Designing a minibinder against a type II secretion protein E domain

This site mixes exposed hydrocarbon with charges of both signs, so a binder must cover greasy helical surfaces without stranding the polar groups beside them. The target is a bacterial type II secretion system protein E domain-containing protein from Caulobacteraceae. All structures and outcomes here are computed, and none comes from an experiment.

Target sequence: MTDGSRNEALISGLIDEAARAFPQVNAANLAVDRLALQDFCQQLLKSQKALDEGTRGLIVDQVCDELLGFGPIQSLMQDPGVSDILINGWDKILYEKAGRLHPFAGTFLGPEHLRAFVFRHVARAERSVNRSRPWVDVELSDGSRMHVIADPVALGGPFVSIRRFPERPFSLEDLESFGAITPQQRQWLEAAVDRRLNMIIAGAPGSGKTTLLGALLARAPGHERIVLVEDVSELKVNHPHCIKLQTRNIAHGDSEQATIRKLVRETLRMRPDRLVVGEVRGEEVFDMIAAMSIGLSGSLSTLHAGSVTGALHRLETLYASATSGQSGVDPARALRDAVNAIVYLERDAEGRRRVADIHMLGEA

Starting minibinder, 77 residues: MTKEELKKLLEEFKEYLKEEFNLDADEIDGMVDFWAAMKYGSDIGDTSYGGSTRLIYFAALPGVQVEFERFLREKSQ

Computed backbone of the complex, before any changes:
């Protein structure tokens, strides 16, 4: 009998004993304390004199991770630096950490194990995935978002994508520790928030704009009313008075739609200390500039752009489009008068997210 | 409920799962039979699975339980 066959028999016996001792494992409400299960499993294996402490610990962890957690990807789910987990097959797992994709050495036991993993987590979210609707989005118990796509549209599926959301948003201190900002940049950004500079955070998709926006908002004084306007509610903000407004596309008729532009205008009636637009995409740029021009300082927004120059040109174009070119106001002048800085993010040559430039439009 | 009624209900539940999830019929049968043995006893279900298959079905137990409760709710209106 090989060591692998003996470990397999031990795991099977452990499963049987755990199921008898913790009948809650079979309940819809899985309220089993991990420490209690760990202690139980370790006591059962204590009589196995041939096992060292390290091997016993690995067996116990495997059983607990399958029963209470995320099986083979448990260590990734517990790593606060992991932002994404991509499962391209039972033995083809990638994860993103510090802005870079890495292969994960762990695997499922086979395709059946991966399918069981999907079944468990989709079922527990009270969703389904079948041949007529072979995709689903679910929220996991830790707040992460899981997407599954399967046969028949995804040949060789299922394919799983997990986007992790940290328990708390990252702070500027966290971003410094990750290397996304330098100590000098952190000092500047903190001062910029304290001085209520109007800033645009620009970069390509996946460059970390939303993460930096959240960190800046967490810096704002706790007594301020911050109004955040988003199209999709993705940003978690660690601030006691952040009010989130979200667009709605369900209502019929143009007058009943809650567009970004309409929500920005409504913000001015809310006595905000800061107006924040999650992502600038259209004519709301005019209303943002107008608010800044009448003294609503400390505004923050993000913008997709490939360069600082590109960000400026896009803002000018959106501003001009909102006036149909008839205001007589030079868009470049309007932006320069209202926006204090563009903070530009990129991925470096090694794929790490960083602030590459802080471009001042005028006197800060 | 008699054992025969329970076995009939579990066969209906298996067919429900085969319609709701992208799993092979053998996988569904195995997961439900293992779960049923753990919940109702070996004369209702089946526990004669090897090590890795047993681990996989054991990991599926909470999902089977949730879906069974959902199945019963939908059946009863």
């Amino acid at each position: 009998m090989t060591d692998g066959s003996r470990n397999e028999a031990l795991i099977s016996g452990l499963i049987d004993e755990a199921a008898r001792a913790f009948p809650q494992v079979n309940a819809a409400n899985l309220a089993v304390d991990r420490l209690a299960l760990q202690d139980f499993c370790q006591q059962l294996l204590k009589s196995q004199k041939a096992l060292d402490e390290g091997t016993r610990g690995l067996i116990v962890d495997q059983v607990c991770d399958e029963l209470l957690g995320f099986g083979p990807i448990q260590s990734l789910m517990q790593d606060p630096g992991v932002s994404d987990i991509l499962i391209n097959g039972w033995d083809k797992i990638l994860y993103e950490k510090a802005g870079r994709l890495h292969p994960f050495a762990g695997t499922f036991l086979g395709p059946e194990h991966l399918r069981a993993f999907v079944f468990r987590h989709v079922a527990r979210a009270e969703r389904s995935v079948n041949r007529s609707r072979p995709w689903v989005d679910v929220e996991l118990s830790d707040g992460s978002r899981m997407h599954v796509i399967a046969d028949p549209v995804a040949l060789g599926g299922p394919f799983v994508s997990i986007r992790r959301f940290p328990e708390r948003p990252f702070s500027l201190e966290d971003l410094e520790s990750f290397g996304a900002i330098t100590p000098q940049q952190r000092q500047w950004l903190e001062a910029a928030v304290d001085r209520r500079l109007n800033m645009i955070i620009a970069g390509a998709p996946g460059s970390g704009k939303t993460t930096l926006l959240g960190a800046l908002l967490a810096r704002a004084p706790g007594h301020e009313r911050i109004v955040l306007v988003e199209d999709v509610s993705e940003l978690k903000v660690n601030h006691p008075h952040c009010i989130k407004l979200q667009t709605r596309n369900i209502a019929h008729g143009d007058s009943e739609q809650a567009t970004i532009r309409k929500l920005v205008r409504e913000t001015l009636r809310m006595r905000p200390d800061r107006l924040v637009v999650g992502e600038v995409r259209g004519e709301e740029v005019f209303d943002m500039i107008a608010a800044m021009s009448i003294g609503l300082s400390g505004s923050l927004s993000t913008l997709h752009a490939g360069s600082v120059t590109g960000a400026l040109h896009r803002l000018e174009t959106l501003y001009a489009s909102a006036t149909s070119g008839q205001s007589g106001v030079d868009p470049a002048r309007a932006l320069r008068d209202a926006v204090n800085a563009i903070v530009y993010l990129e991925r470096d040559a090694e794929g790490r997210r960083r602030v590459a430039d802080i471009h001042m439009l005028g006197e800060a | 409920m008699t054992k025969e009624e329970l076995k009939k209900l579990l066969e209906e539940f298996k067919e429900y799962l085969k319609e709701e999830f992208n799993l092979d019929a053998d996988e569904i049968d195995g997961m439900v039979d293992f779960w049923a043995a753990m919940k109702y006893g070996s004369d209702i279900g089946d526990t004669s699975y090897g090590g890795s298959t047993r681990l996989i079905y054991f990991a599926a137990l909470p999902g089977v339980q949730v879906e069974f409760e959902r199945f019963l709710r939908e059946k009863s209106q």

Each variant mutates the working design, meaning the best binder so far, and is compared with it.

With L to E at position 23 and P to L at position 62, predicted binding is far weaker. In a binder loop, E23 gains a salt bridge to target R115 but gives up leucine's contact with target F119. On binder helix 3, L62 meets target A28 and R124, where proline only grazed the surface. Lost hydrophobic cover may be the cost, though either mutation could be responsible. Both are dropped.

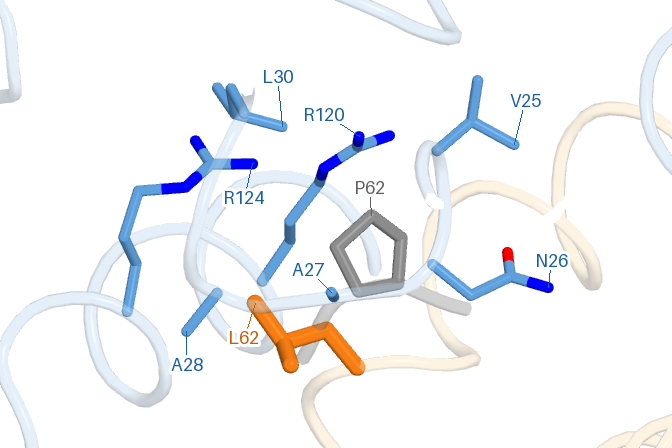
P to L at position 62 near target A28 and R124, with the old side chain gray, the new one orange and target residues blue. These views use one predicted model apiece and draw its polar contacts as dashes; some don't hold up in repeat predictions, and the text doesn't count them.

For S to T at position 52 and G to A at position 63, the model gives improved binding. Both helix 3 positions previously made little contact. Now T52 hydrogen-bonds to target E8 and rests against target L109, while A63 touches target F119, R120 and R124. Each added methyl plausibly fills spare room, and alanine may also steady the helix. This becomes the working design.

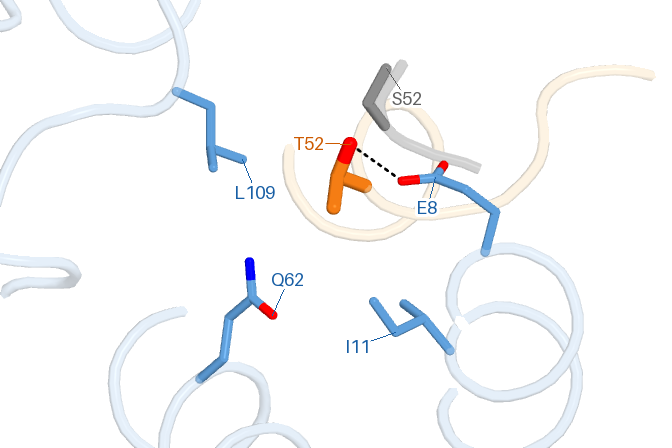
S to T at position 52, with target E8 and L109.

Owing to E to K at position 27 and L to M at position 55, the modelled complex weakens greatly. On binder helix 2, E27 had paired with target R115, while L55 on helix 3 nestled among target I11, I15, V63 and L67. Charge reversal and altered packing are both suspects, but the variant cannot be placed reliably, so its contacts are unknown. Neither mutation stays.

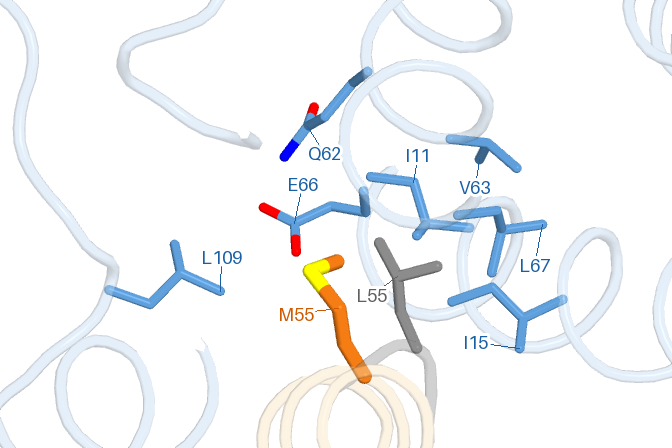
L to M at position 55, with target I11, I15, V63 and L67.

Next come G to Y at position 51 and R to L at position 54, giving a much looser predicted binder. The loop tyrosine reaches target E8, I11 and Q62, but glycine's backbone hydrogen bond to target S12 disappears. Binder L54 cannot keep arginine's salt bridge to target D16, and binder T52 loses its bonds to target E8. The new packing apparently fails to repay these polar losses, and the pair is discarded.

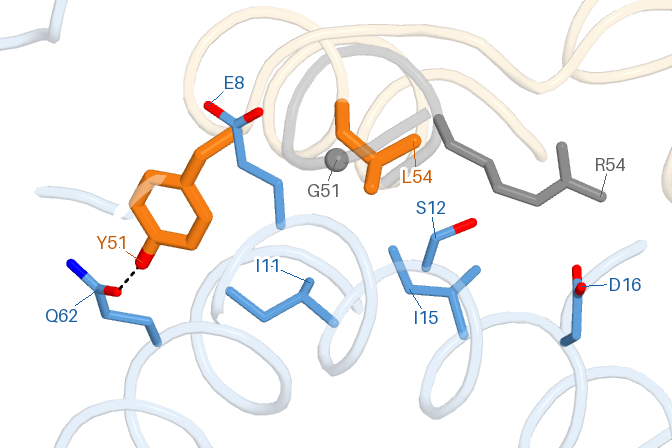
G to Y at position 51 and R to L at position 54, with target S12, D16 and Q62.

The computed effect of G to Y at position 50 and F to R at position 58 is unfavorable. Binder G50 hardly touched the target, and tyrosine finds no steady partner. Binder R58 bridges to target D16 but loses phenylalanine's contacts with target V25 and L67, suggesting that this patch prefers a nonpolar ring. The working design stands.

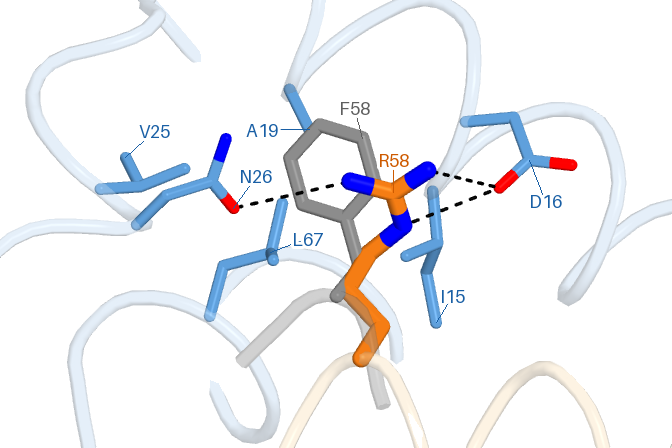
F to R at position 58, with target D16, V25 and L67.

With N to H at position 22 and R to Q at position 54, predicted binding seems about level. Binder H22 keeps the backbone bond to target V129 and adds bonds to target N130, R131 and D151. Binder Q54 replaces the salt bridge with hydrogen bonds to target S12 and D16. Glutamine may be an adequate substitute, or a gain and a loss may cancel. Neither is carried forward.

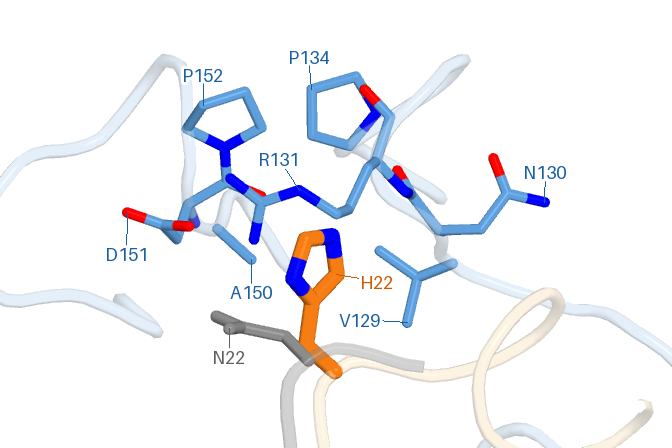
N to H at position 22, with target V129, N130, R131 and D151.

For E to W at position 27 and L to K at position 55, the model gives severely impaired binding. Tryptophan lies against target E112 and A116, but the salt bridges from binder positions 24 and 27 to target R115 vanish. Lysine pairs with target E8 and retains only target I11 from leucine's hydrophobic cluster, probably because its charge resists burial. Both are dropped.

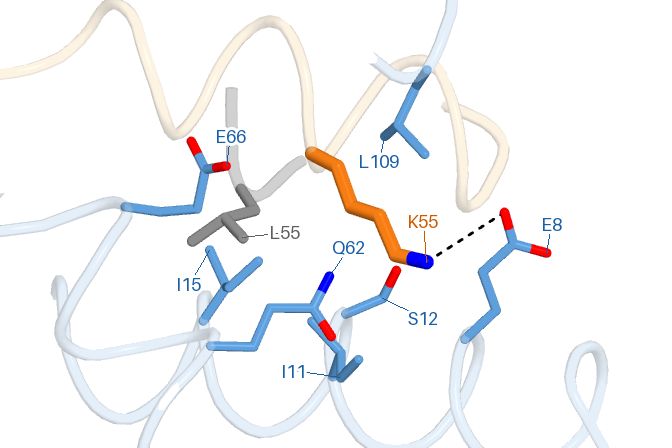
L to K at position 55, with target E8, I11 and I15.

With R to L at position 54 and L to I at position 55, the modelled complex weakens sharply. Binder L54 scarcely reaches target D16, arginine's former partner. Binder I55 keeps target I11 and I15 and adds L109, but loses V63 and L67. Branching may therefore matter, although the missing salt bridge confounds that reading. The variant is set aside.

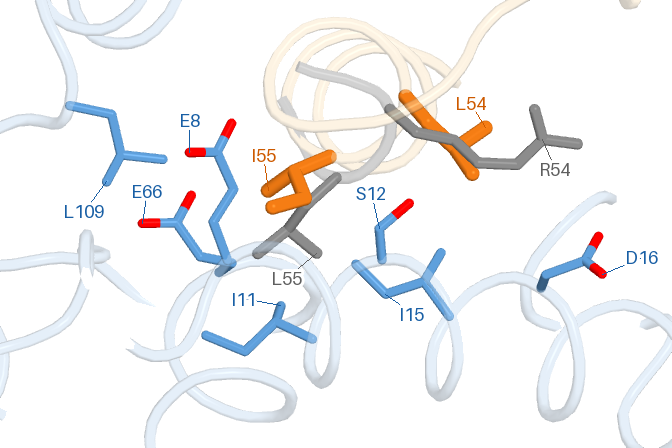
R to L at position 54 and L to I at position 55, with target I11, I15 and D16.

Combining E to L at position 20 with I to Y at position 56 yields a far looser predicted binder. On binder helix 1, position 20 trades bonds to target S128 and V129 for a backbone bond to target R131. Tyrosine spreads beyond isoleucine's partner, target H113, onto E66, L109, E112 and A116, yet binder F21 loses target V122 and A123. The bulk may disturb seating elsewhere. Neither mutation is kept.

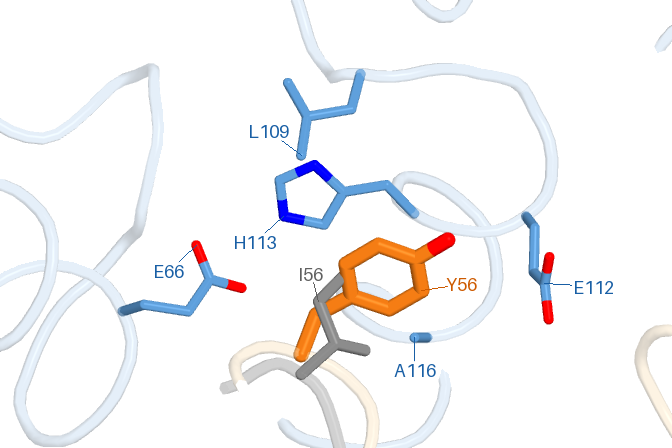
I to Y at position 56, with target L109, E112 and H113.

The computed effect of N to D at position 22 and I to Y at position 56 is strongly unfavorable. Binder D22 loses asparagine's contacts with target V129 and A150 and sits near the like charge of target D151. Tyrosine adds target L109 to the existing H113 contact. Repulsion or bulk could explain the result, and the working design is unchanged.

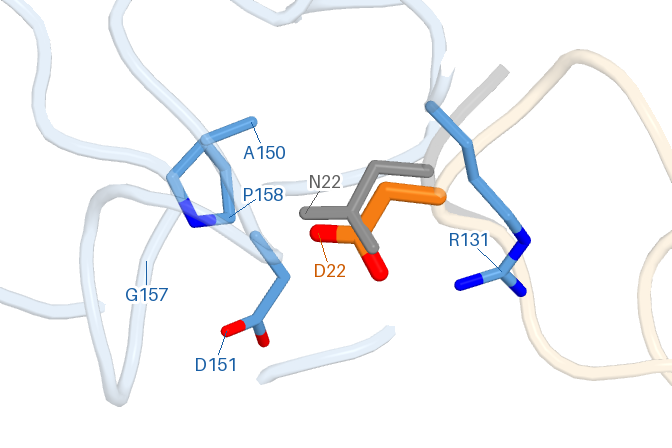
N to D at position 22, with target A150 and D151.

With R to G at position 54 and R to L at position 70, predicted binding is far lower. These helix 3 arginines had supplied the salt bridge to target D16 and a hydrogen bond to the backbone of target R127, respectively. Glycine may also loosen the helix, but no trustworthy arrangement emerges to confirm any explanation. Both arginines stay.

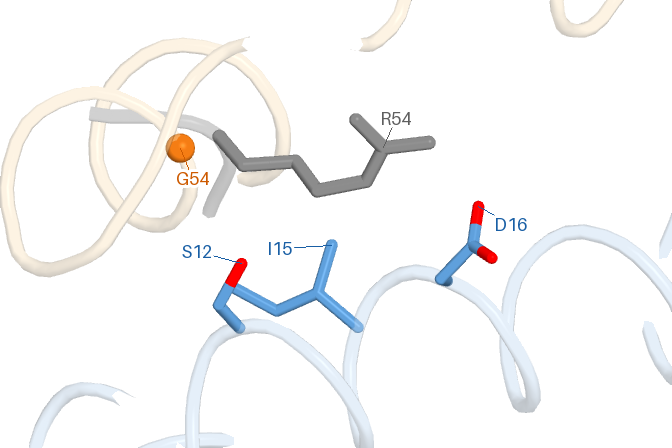
R to G at position 54, with target S12, I15 and D16.

For R to N at position 54 and F to Y at position 58, the model gives much poorer binding. Asparagine seems too short to engage target D16 as arginine or glutamine did. Tyrosine bonds to that aspartate instead, losing target V25 and N26, and the binder shifts, breaking its E20 bonds to target S128 and V129. The pair is discarded.

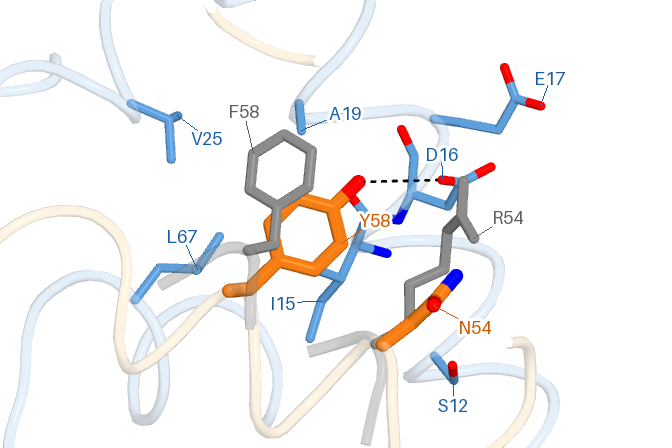
R to N at position 54 and F to Y at position 58, with target I15, D16 and V25.

Owing to E to D at position 27 and A to Q at position 59, the modelled complex weakens. The shorter acid loses its bridge to target R115 and lies near the negative target E112. Glutamine adds hydrogen bonds to target E66 and R120 but loses alanine's contact with target L67. The binder shifts, perhaps to accommodate the longer side chain. Neither mutation stays.

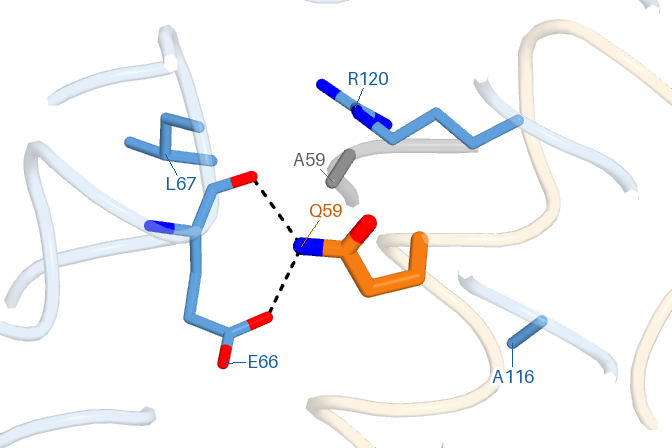
A to Q at position 59, with target E66, L67 and R120.

Pairing E to Q at position 20 with N to D at position 22 yields a tighter predicted binder. Both positions keep their backbone bonds to target V129, and binder E19 gains one to target N130. Yet Q20 loses the bond to target S128 and D22 lies near target D151, so the contacts explain the gain poorly. Removing one acid may offset adding another. Aspartate's acceptance here also casts suspicion on its earlier companion, binder Y56. This becomes the working design.

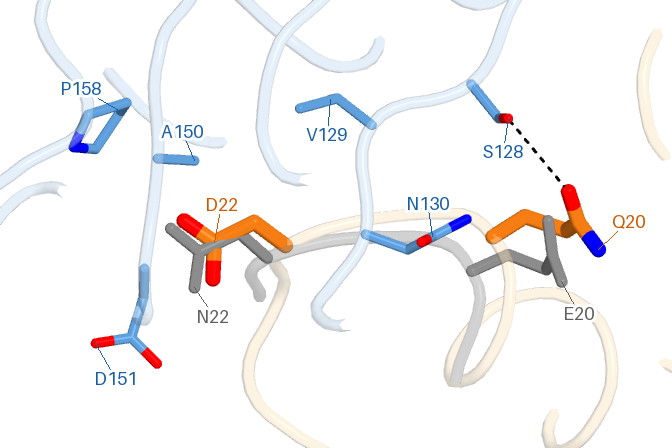
E to Q at position 20 and N to D at position 22, with target V129, N130 and D151.

The computed effect of F to M at position 58 and A to Y at position 60 is strongly unfavorable. Methionine holds target I15 and L67 but gives up A19, V25 and N26. Tyrosine engages target A116 and F119 where alanine made little contact, while binder Q20 loses its bond to target V129. Thinner packing at one position or crowding at the other may be responsible. Both are dropped.

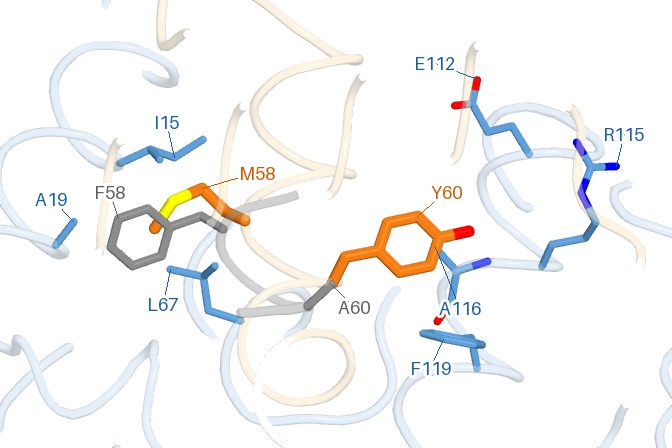
F to M at position 58 and A to Y at position 60, with target I15, L67, A116 and F119.

The best design carries E to Q at position 20, N to D at position 22, S to T at position 52 and G to A at position 63, and is predicted to bind far better than the start, with a confidently modelled interface.

Final sequence: MTKEELKKLLEEFKEYLKEQFDLDADEIDGMVDFWAAMKYGSDIGDTSYGGTTRLIYFAALPAVQVEFERFLREKSQ

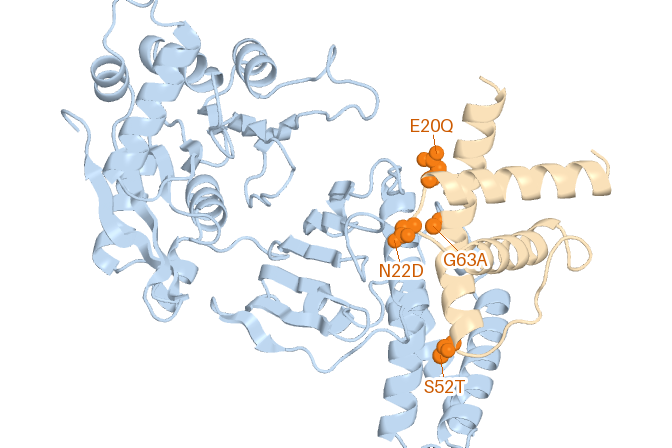
The final complex, with the target pale blue, the binder pale orange and the mutated side chains as orange spheres.

Because mutations came in pairs, individual preferences remain inferences. The predictions favor leucine at binder position 55 and phenylalanine at 58 against the patch around target I15 and L67, with binder F21 and L23 covering target F119. Around these, they favor polar side chains long enough to reach their partners: glutamate at 27 for target R115, and arginine, or possibly glutamine, at 54 for target D16. They also favor modest additions, threonine at 52 with alanine at 63, and glutamine at 20 with aspartate at 22, preserving the backbone bonds to target V129. They disfavor charges in the hydrophobic patches, short or nonpolar residues at binder position 54, and probably extra bulk at 56, 59 and 60, even when it brings new contacts.